The starting design was a nanobody (VHH) modelled against the target, ACR, which may be one domain of a longer protein. Residues are numbered sequentially along each chain shown, not by an antibody scheme.

Target (ACR): MRTWRDGDGTLTVDTKSEAEPGARAREVPLRIAASYRARTKGLLGRDGIEGAMMLTPCGSVHTFRMRFPIDVAYLDRKFRVLAVTTMKPGRLGLPRLRARHVVEAEAGAMERWGVRPGVRLELKAASATAP

Starting design: EVQLVESGGGLVQAGGSLRLFCAASGFTLSSYDLAWLRQAPGKRREWVALILRDGDTYYADSVKDRFTISRDNAKNTVSLQMNSLKPEDTAIYFCARFPGYSVFLWGQGTQVTVSS

In silico complex, binder last:
């Protein structure tokens, strides 16, 4: 059983499926919000984000009280992207049945990183102990 | 077991009122943001009202000033007071929590039918 802890890590985008062969894997700084407190705080109180934040476990988010728009990727338990949406502040994202993790980033970032439905993400905690 | 159970639906004439309830078990409602959503026949599910854990509320434009979401932490429930009901409010109403995860964080819903 995999147990995530709050902390830092790295997101790598795996573009093997329909993505261009030979494309360089993109490595993105990651913040992991696994505790209840961290997941409910999310990006509140910030004016932006560098890299990405993963909320886990999580299958639904809203952007009320946020100060900037974000991209939201919904992931299944194998870290395959189920959906990507851009959310302005003051929006409610409908829960997704199969989502186990949510990755949030600056609006536009998911497209730049090649994060789209069907793509698999690799997420590593900075410590060697996850799980 | 974590559950949300909706109740209070029924048949009501246009212009009437209903109060819906959402009872939580297996978790403490005061720790979460909570929403009411609805789905009319043949339509996509849409959000209706949201109450944050600190008490602030937000409403979809279509229900603003007619619906009121509130929370009773002692009873571990959220309610939706619906006034001045219109036929277009006819839908199955669901509650959901945020952060949420898995389908069991949706109840089975409660039917509201508004007759003209």
């Amino acid at each position: 059983m995999r147990t995530w802890r709050d902390g830092d890590g790295t997101l790598t985008v795996d573009t093997k499926s329909e993505a261009e062969p030979g494309a360089r894997a993109r490595e993105v700084p990651l913040r992991i919000a696994a505790s209840y407190r961290a997941r409910t705080k999310g990006l509140l109180g910030r004016d932006g984000i560098e890299g990405a934040m993963m909320l886990t476990p999580c299958g639904s988010v809203h952007t009320f009280r946020m100060r900037f728009p974000i991209d939201v990727a919904y992931l299944d338990r194998k870290f395959r992207v189920l959906a990507v949406t851009t959310m302005k502040p003051g929006r409610l994202g409908l829960p997704r049945l199969r989502a186990r993790h949510v990755v949030e980033a600056e609006a536009g970032a998911m497209e730049r990183w090649g994060v789209r439905p069907g793509v698999r993400l690799e997420l590593k905690a900075a410590s060697a102990t996850a799980p | 077991e974590v559950q949300l159970v909706e109740s209070g639906g029924g048949l009501v004439q246009a212009g009437g009122s209903l109060r819906l309830f959402c009872a939580a078990s297996g978790f403490t409602l005061s720790s979460y943001d909570l929403a009411w959503l609805r789905q009319a026949p043949g339509k996509r599910r849409e959000w209706v009202a949201l109450i944050l854990r600190d008490g602030d509320t937000y409403y979809a434009d279509s229900v603003k000033d007619r619906f009121t979401i509130s929370r009773d932490n002692a009873k571990n429930t959220v309610s939706l007071q619906m006034n001045s009901l219109k036929p277009e409010d006819t839908a199955i109403y669901f509650c959901a929590r945020f952060p949420g995860y898995s389908v069991f964080l949706w109840g089975q819903g409660t039917q509201v039918t508004v007759s003209s």

In the starting pose, all three CDRs touched the target. In CDR1, the binder's Tyr32 packed on target Tyr36, and Asp33 hydrogen-bonded to target His62. In CDR2, Leu50 lay against His62, Phe64 and Leu92 of the target, while Asp54 and Asp56 formed salt bridges with target Arg65. In CDR3, Phe98 packed on Ser60, Val61, His62 and Leu92, Gly100 made backbone hydrogen bonds to Gly59 and Ser60, and Tyr101 rested on Pro57 and Cys58. Framework Trp47 and Trp106 covered Phe64, Leu92 and Pro95. Every structure and every binding effect described here was computed; none was measured. Each candidate was compared with the template, the best-ranked design at that point.

The candidate V103Q, a CDR3 swap, had a neutral predicted effect, and the template was kept. Val103 had packed on target Leu97, whereas Gln103 found no lasting partner. The binder's Trp106 picked up packing on Leu97, which may have offset the loss.

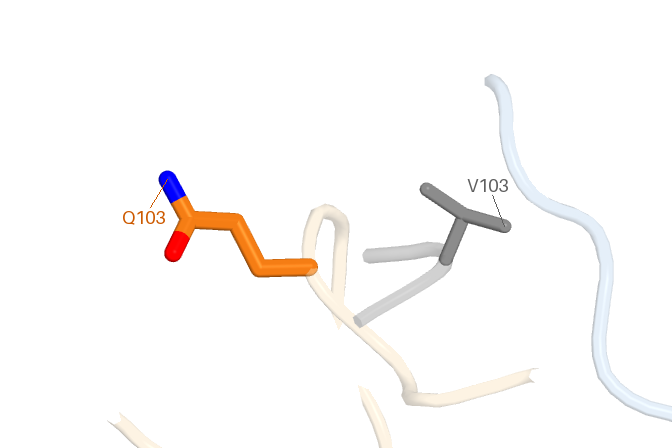
V103Q, with the old side chain in gray and the new one in orange; target residues are blue in close-ups, but none lies near enough to be drawn here. The close-ups each come from a single predicted structure, whose polar contacts are dashed; some don't hold up in repeat predictions, and the text doesn't count them.

The candidate L52Y + G100S joined a CDR2 swap to a CDR3 swap and was predicted to impair binding severely, so the template stood. Leu52 had packed on target Arg65, and Gly100 had supplied the backbone hydrogen bonds to Gly59 and Ser60. The model gave no dependable placement for either new residue. Glycine's lack of a side chain may matter so close to the target, but the swaps were not separated.

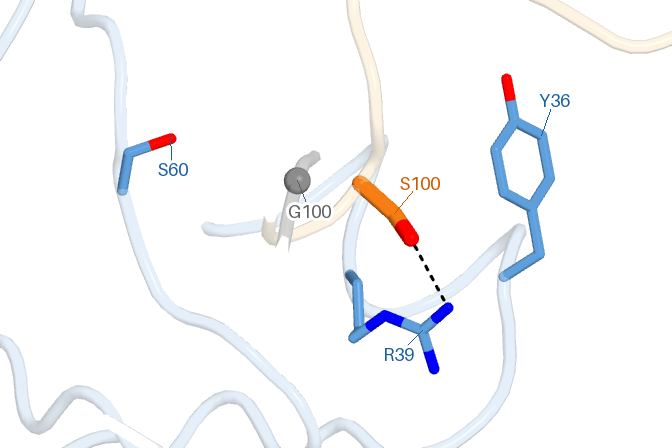
G100S in CDR3, with target residues Tyr36, Arg39 and Ser60.

The candidate L52K + Y101F ranked lower than the template and was not adopted. In CDR2, L52K set a positive charge where leucine had packed on target Arg65, also positive, so repulsion is a plausible contributor. In CDR3, Y101F removed a hydroxyl from a ring resting on Pro57 and Cys58. With the new pose uncertain, the weaker prediction could not be assigned to either swap.

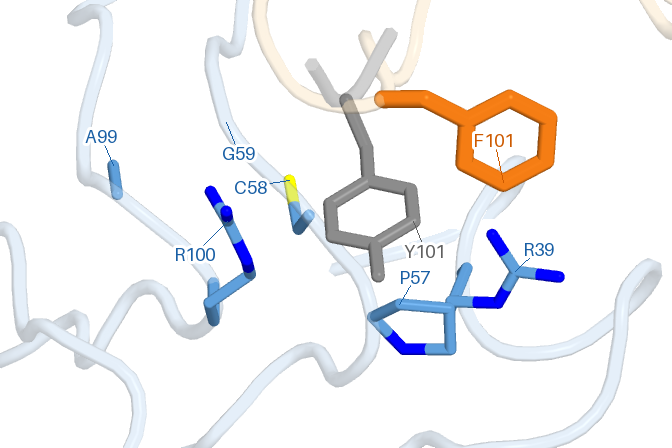
Y101F in CDR3, with target residues Arg39, Pro57, Cys58, Gly59, Ala99 and Arg100.

The candidate F98Y, in CDR3, was computed to be favorable and became the template. Tyr98 kept all of the packing Phe98 had made on Ser60, Val61, His62 and Leu92, and its side chain added a hydrogen bond to the backbone of target Gly93. That extra polar contact, gained without losing the aromatic ring, probably explains the improvement.

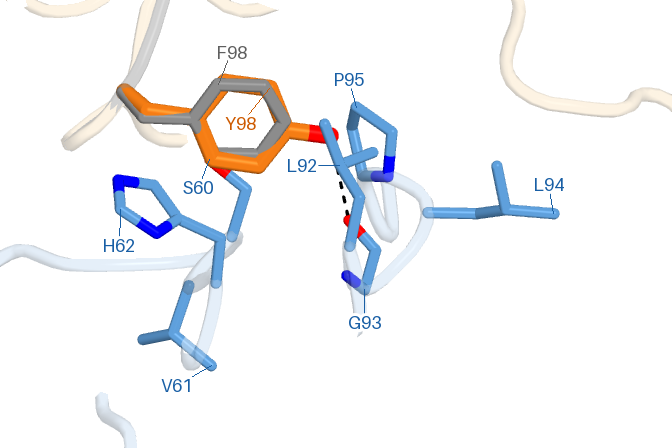
F98Y in CDR3, with target residues Ser60, Val61, His62, Leu92, Gly93, Leu94 and Pro95.

The candidate D33N + P99A, pairing CDR1 with CDR3, was computed to be strongly unfavorable, and the template stayed. Asp33 had hydrogen-bonded to target His62; Pro99 had only light contact with Arg39, Thr40, Cys58 and Ser60. D33N removed a negative charge and P99A trimmed a side chain, but no reliable pose showed which mattered more.

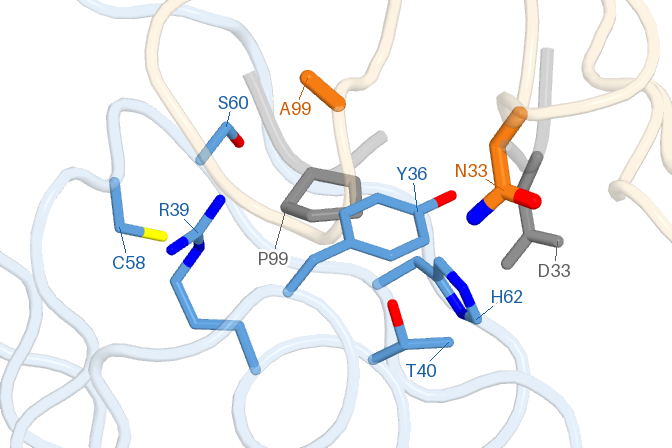
D33N and P99A, with target residues Tyr36, Arg39, Thr40, Cys58, Ser60 and His62.

The candidate Y98S + P99E + L105S, all in CDR3, had a strongly negative predicted effect and was dropped. Y98S took away the ring packed on the Val61, His62 and Leu92 surface along with its bond to Gly93. P99E brought a negative charge near target Arg39, and L105S replaced a leucine that had packed on Pro95 and Leu97. Loss of nonpolar surface is a likely factor, though the new contacts were unresolved and the shares unknown.

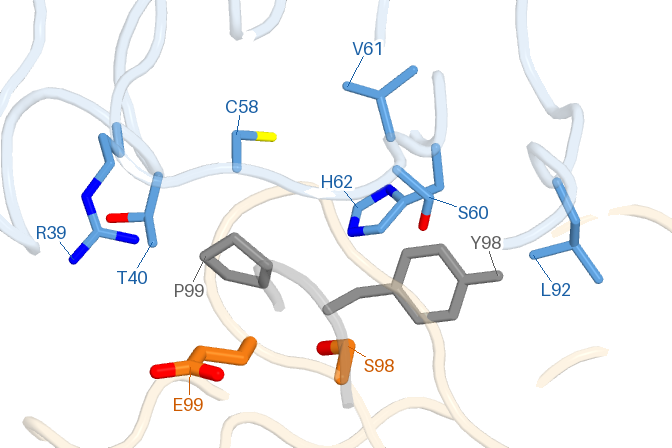
Y98S and P99E in CDR3, with target residues Arg39, Thr40, Cys58, Ser60, Val61, His62 and Leu92.

The candidate Y32W + S102A + V103Q was predicted to improve binding, and all three swaps entered the template. In CDR1, Trp32 kept the packing on target Tyr36 and reached Thr40 as well. In CDR3, Ala102 packed on Pro95 and Leu97, where Ser102 had made only glancing contact, and Gln103 hydrogen-bonded to target Arg100. Tyr101 also gained packing on Arg100, while Ser31 lost its backbone hydrogen bond to Tyr36. The added contacts fit the gain, but no single swap can claim it.

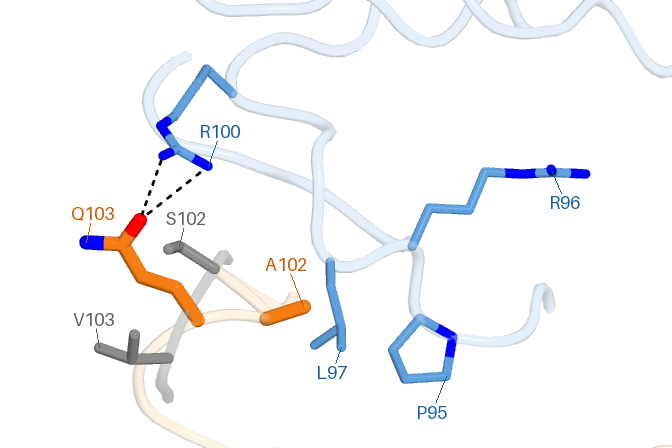
S102A and V103Q in CDR3, with target residues Pro95, Arg96, Leu97 and Arg100.

The candidate P99A, tested alone in CDR3, ranked far lower than the template, which was retained. Pro99 had packed on target Arg39, Thr40 and Leu55. Ala99 lost that packing but made backbone hydrogen bonds to Arg39 and Ser60, while neighboring Gly100 lost its own to Ser60. In this pose, the smaller side chain probably gave up more than the backbone bonds returned.

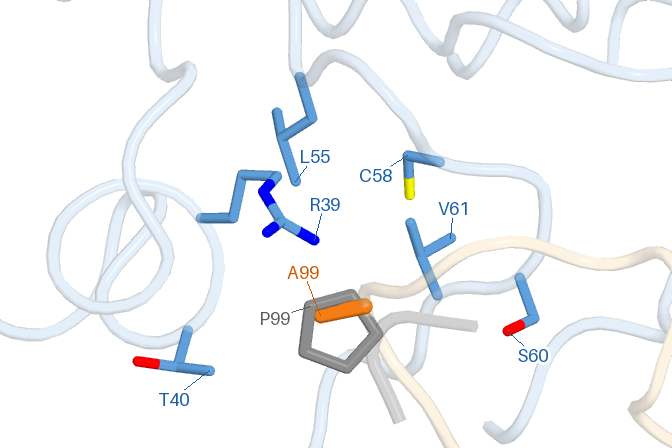
P99A in CDR3, with target residues Arg39, Thr40, Leu55, Cys58, Ser60 and Val61.

The candidate D33Y + G100Q + A102L gave much weaker predicted binding, leaving the template in place. D33Y exchanged the small acid beside target His62 for a bulky neutral ring. G100Q added a side chain where glycine's backbone had bonded to Gly59 and Ser60, and A102L enlarged a residue packed on Pro95 and Leu97. Excess bulk is one reading, but the pose was unreliable and the swaps were not isolated.

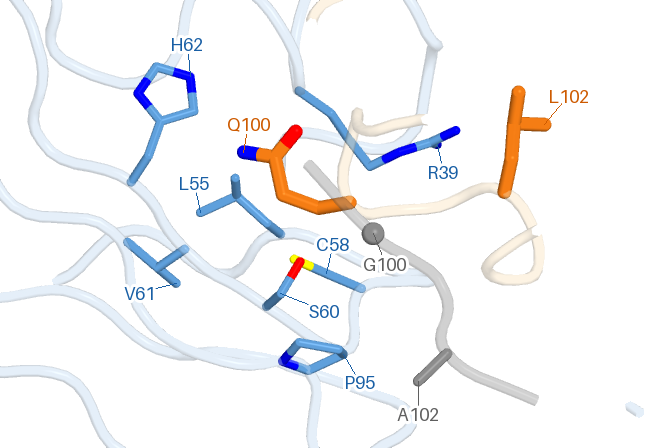
G100Q and A102L in CDR3, with target residues Arg39, Leu55, Cys58, Ser60, Val61, His62 and Pro95.

The candidate Y98L, a lone CDR3 swap, was predicted to impair binding greatly, and the template was unchanged. Tyr98 had packed across Ser60, Val61, His62, Leu92 and Gly93 and hydrogen-bonded to the Gly93 backbone. Leucine is nonpolar but has neither ring nor hydroxyl, so greasiness alone was apparently not enough here. Its own contacts could not be read with confidence.

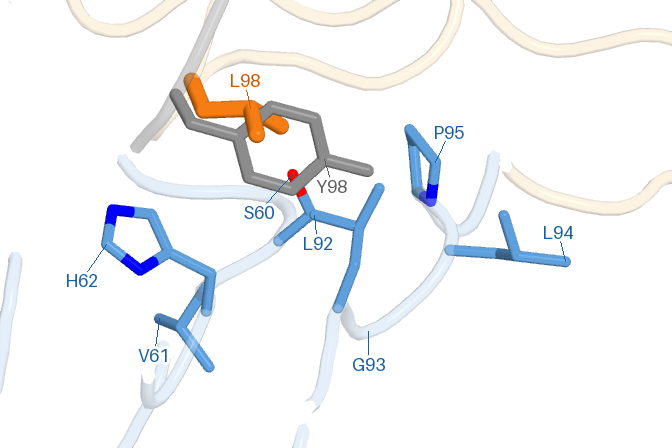
Y98L in CDR3, with target residues Ser60, Val61, His62, Leu92, Gly93, Leu94 and Pro95.

The candidate D33N, now tested alone in CDR1, ranked far below the template and was set aside. Asn33 kept the hydrogen bond to target His62 but not the packing on it, and the binder's Arg53 came away from Thr40. Ser31 regained its backbone bond to Tyr36, and Tyr98 added packing on Pro95. Since the hydrogen bond survived, the lost negative charge is the likelier cause.

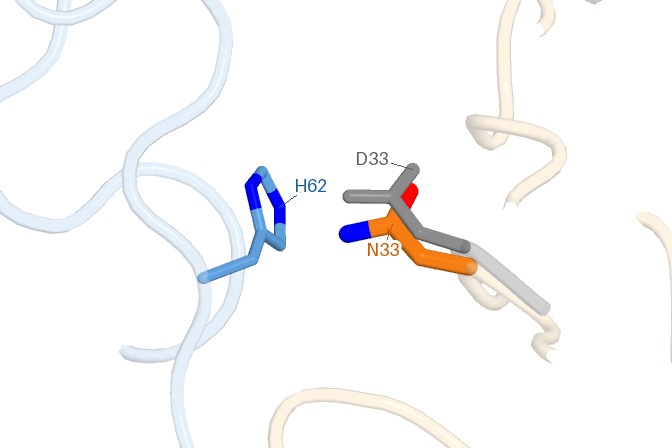
D33N in CDR1, with target residue His62.

The candidate P99A + F104D, both in CDR3, was predicted to bind more strongly and became the template. The binder shifted in its pose. Asp104 formed a salt bridge with target Arg39, where Phe104 had held no steady contact, and Ala99 packed on Tyr36 and Arg39. Ser31 and Gly100 gained backbone hydrogen bonds to Tyr36 and His62, respectively, and Arg45 packed on Pro95. In exchange, Trp32 left Thr40, Asp33 lost packing on His62, and Arg53 lost a hydrogen bond to Thr40. Because P99A alone had fared badly on the same template, the gain depended on including F104D, plausibly through the new charge pairing; F104D was not tested alone.

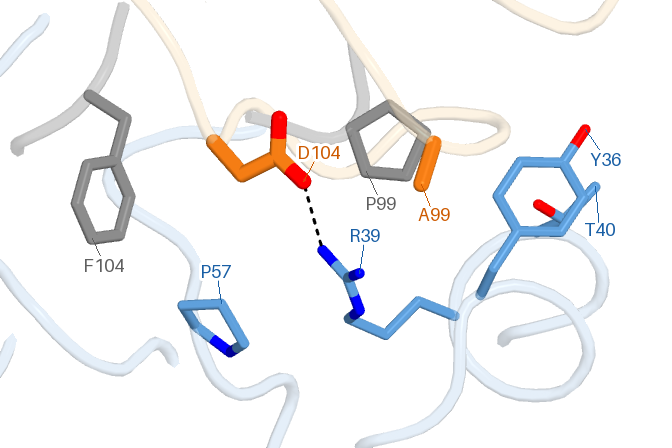
P99A and F104D in CDR3, with target residues Tyr36, Arg39, Thr40 and Pro57.

The candidate L50N + R53A + A102G was computed to be highly unfavorable, and the template held. In CDR2, L50N put a polar side chain where leucine had packed on His62, Phe64 and Leu92, while R53A shortened a residue only grazing Thr40. In CDR3, A102G removed the methyl group packed on Cys58. The mismatch at position 50 is a reasonable suspect, but neither the pose nor a separate test confirmed it.

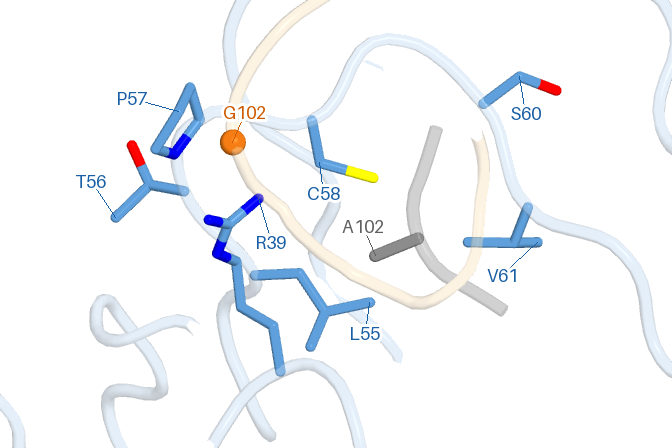
A102G in CDR3, with target residues Arg39, Leu55, Thr56, Pro57, Cys58, Ser60 and Val61.

The candidate Y98F + A102D + Q103V, all in CDR3, ranked far lower, so nothing was carried forward. Y98F deleted the tyrosine hydroxyl, and A102D placed a charge where alanine had packed on Cys58. Q103V removed a side chain that had hydrogen-bonded to the Ser60 backbone; the backbone at 103 had also paired with Gly59 and Ser60. Lost polar bonding may have contributed, but the combined result and unsettled pose left the cause open.

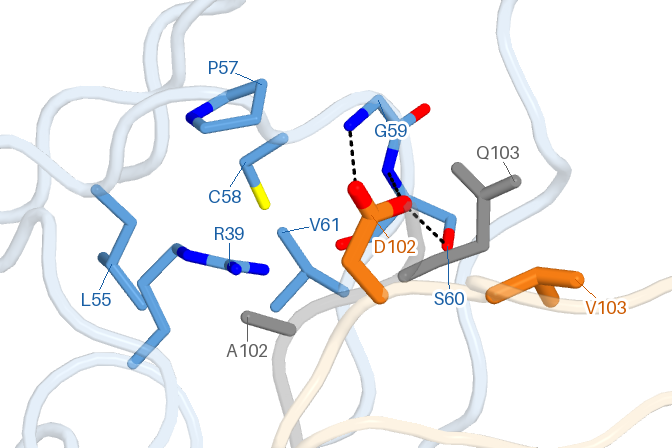
A102D and Q103V in CDR3, with target residues Arg39, Leu55, Pro57, Cys58, Gly59, Ser60 and Val61.

The candidate G100L + Y101F, in CDR3, had a severely negative predicted effect, and the template remained. Leu100 packed on Thr40, but the backbone hydrogen bonds from position 100 to Thr40 and His62 disappeared. Tyr101 had been surrounded by target residues including Leu44, Leu55, Val61 and Met66, with hydrogen bonds to Glu104, the Leu43 backbone and the His62 backbone. Phe101 kept only packing on Leu44. The missing hydroxyl and the added bulk at 100 could both have contributed.

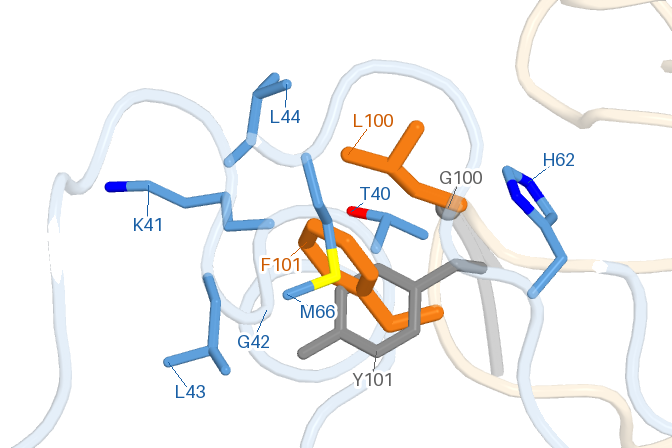
G100L and Y101F in CDR3, with target residues Thr40, Lys41, Gly42, Leu43, Leu44, His62 and Met66.

The candidate D33N + A99P + Q103N was predicted to bind far more weakly and was rejected. Asn33 again kept its hydrogen bond to His62, and Pro99 packed on Arg39 and Thr40. Asn103, however, packed on Leu97 instead of hydrogen-bonding to Gly59 and Ser60, and the pose shifted. Loss of the acid at 33 matches the earlier single swap, but the share of each change is unknown.

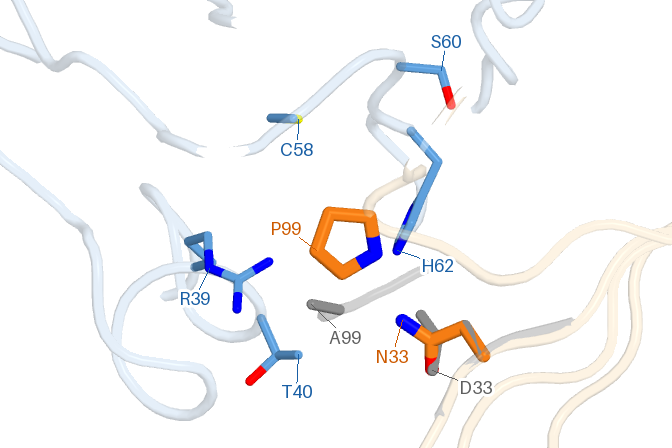
D33N and A99P, with target residues Arg39, Thr40, Cys58, Ser60 and His62.

The best design overall was therefore the template set by P99A + F104D, which also carried F98Y and Y32W + S102A + V103Q. Its predicted binding was far stronger than that of the starting design.

Final design: EVQLVESGGGLVQAGGSLRLFCAASGFTLSSWDLAWLRQAPGKRREWVALILRDGDTYYADSVKDRFTISRDNAKNTVSLQMNSLKPEDTAIYFCARYAGYAQDLWGQGTQVTVSS

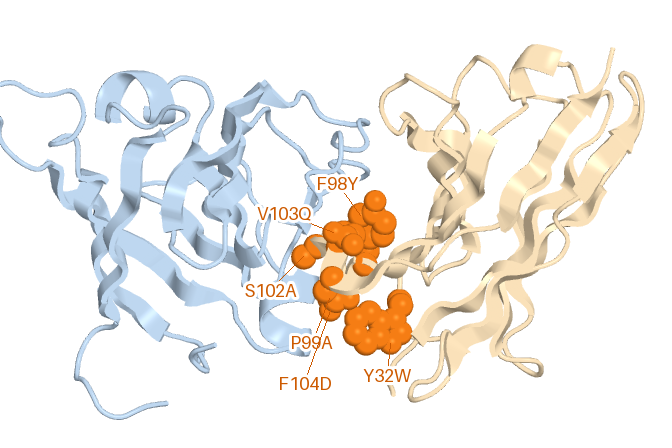
The whole final complex, with the target in pale blue, the binder in pale orange and the side chains that differ from the start as orange spheres.

For this target, the predictions favored an aromatic residue with a hydroxyl at binder position 98, set against Val61, His62 and Leu92; phenylalanine ranked lower and leucine much lower. They favored an acid at 33 beside His62, since asparagine failed even with its hydrogen bond intact. Position 104 appeared to suit an acid facing Arg39, and alanine at 99 was favorable only alongside it.

Other lessons are less certain because the swaps came together. Glycine at 100 and tyrosine at 101 looked worth keeping: every candidate that changed either one ranked lower. Tryptophan at 32, small nonpolar alanine at 102 and glutamine at 103 arrived as a set, though glutamine alone had been neutral in the starting design. Leucine at 50 suited the nonpolar surface of Phe64 and Leu92, and the acids at 54 and 56, never varied, paired with Arg65. The predictions advise against neutralizing Asp33, stripping the ring from position 98 or adding bulk at 100, and urge caution with polar residues at 50 and positive charge near Arg65.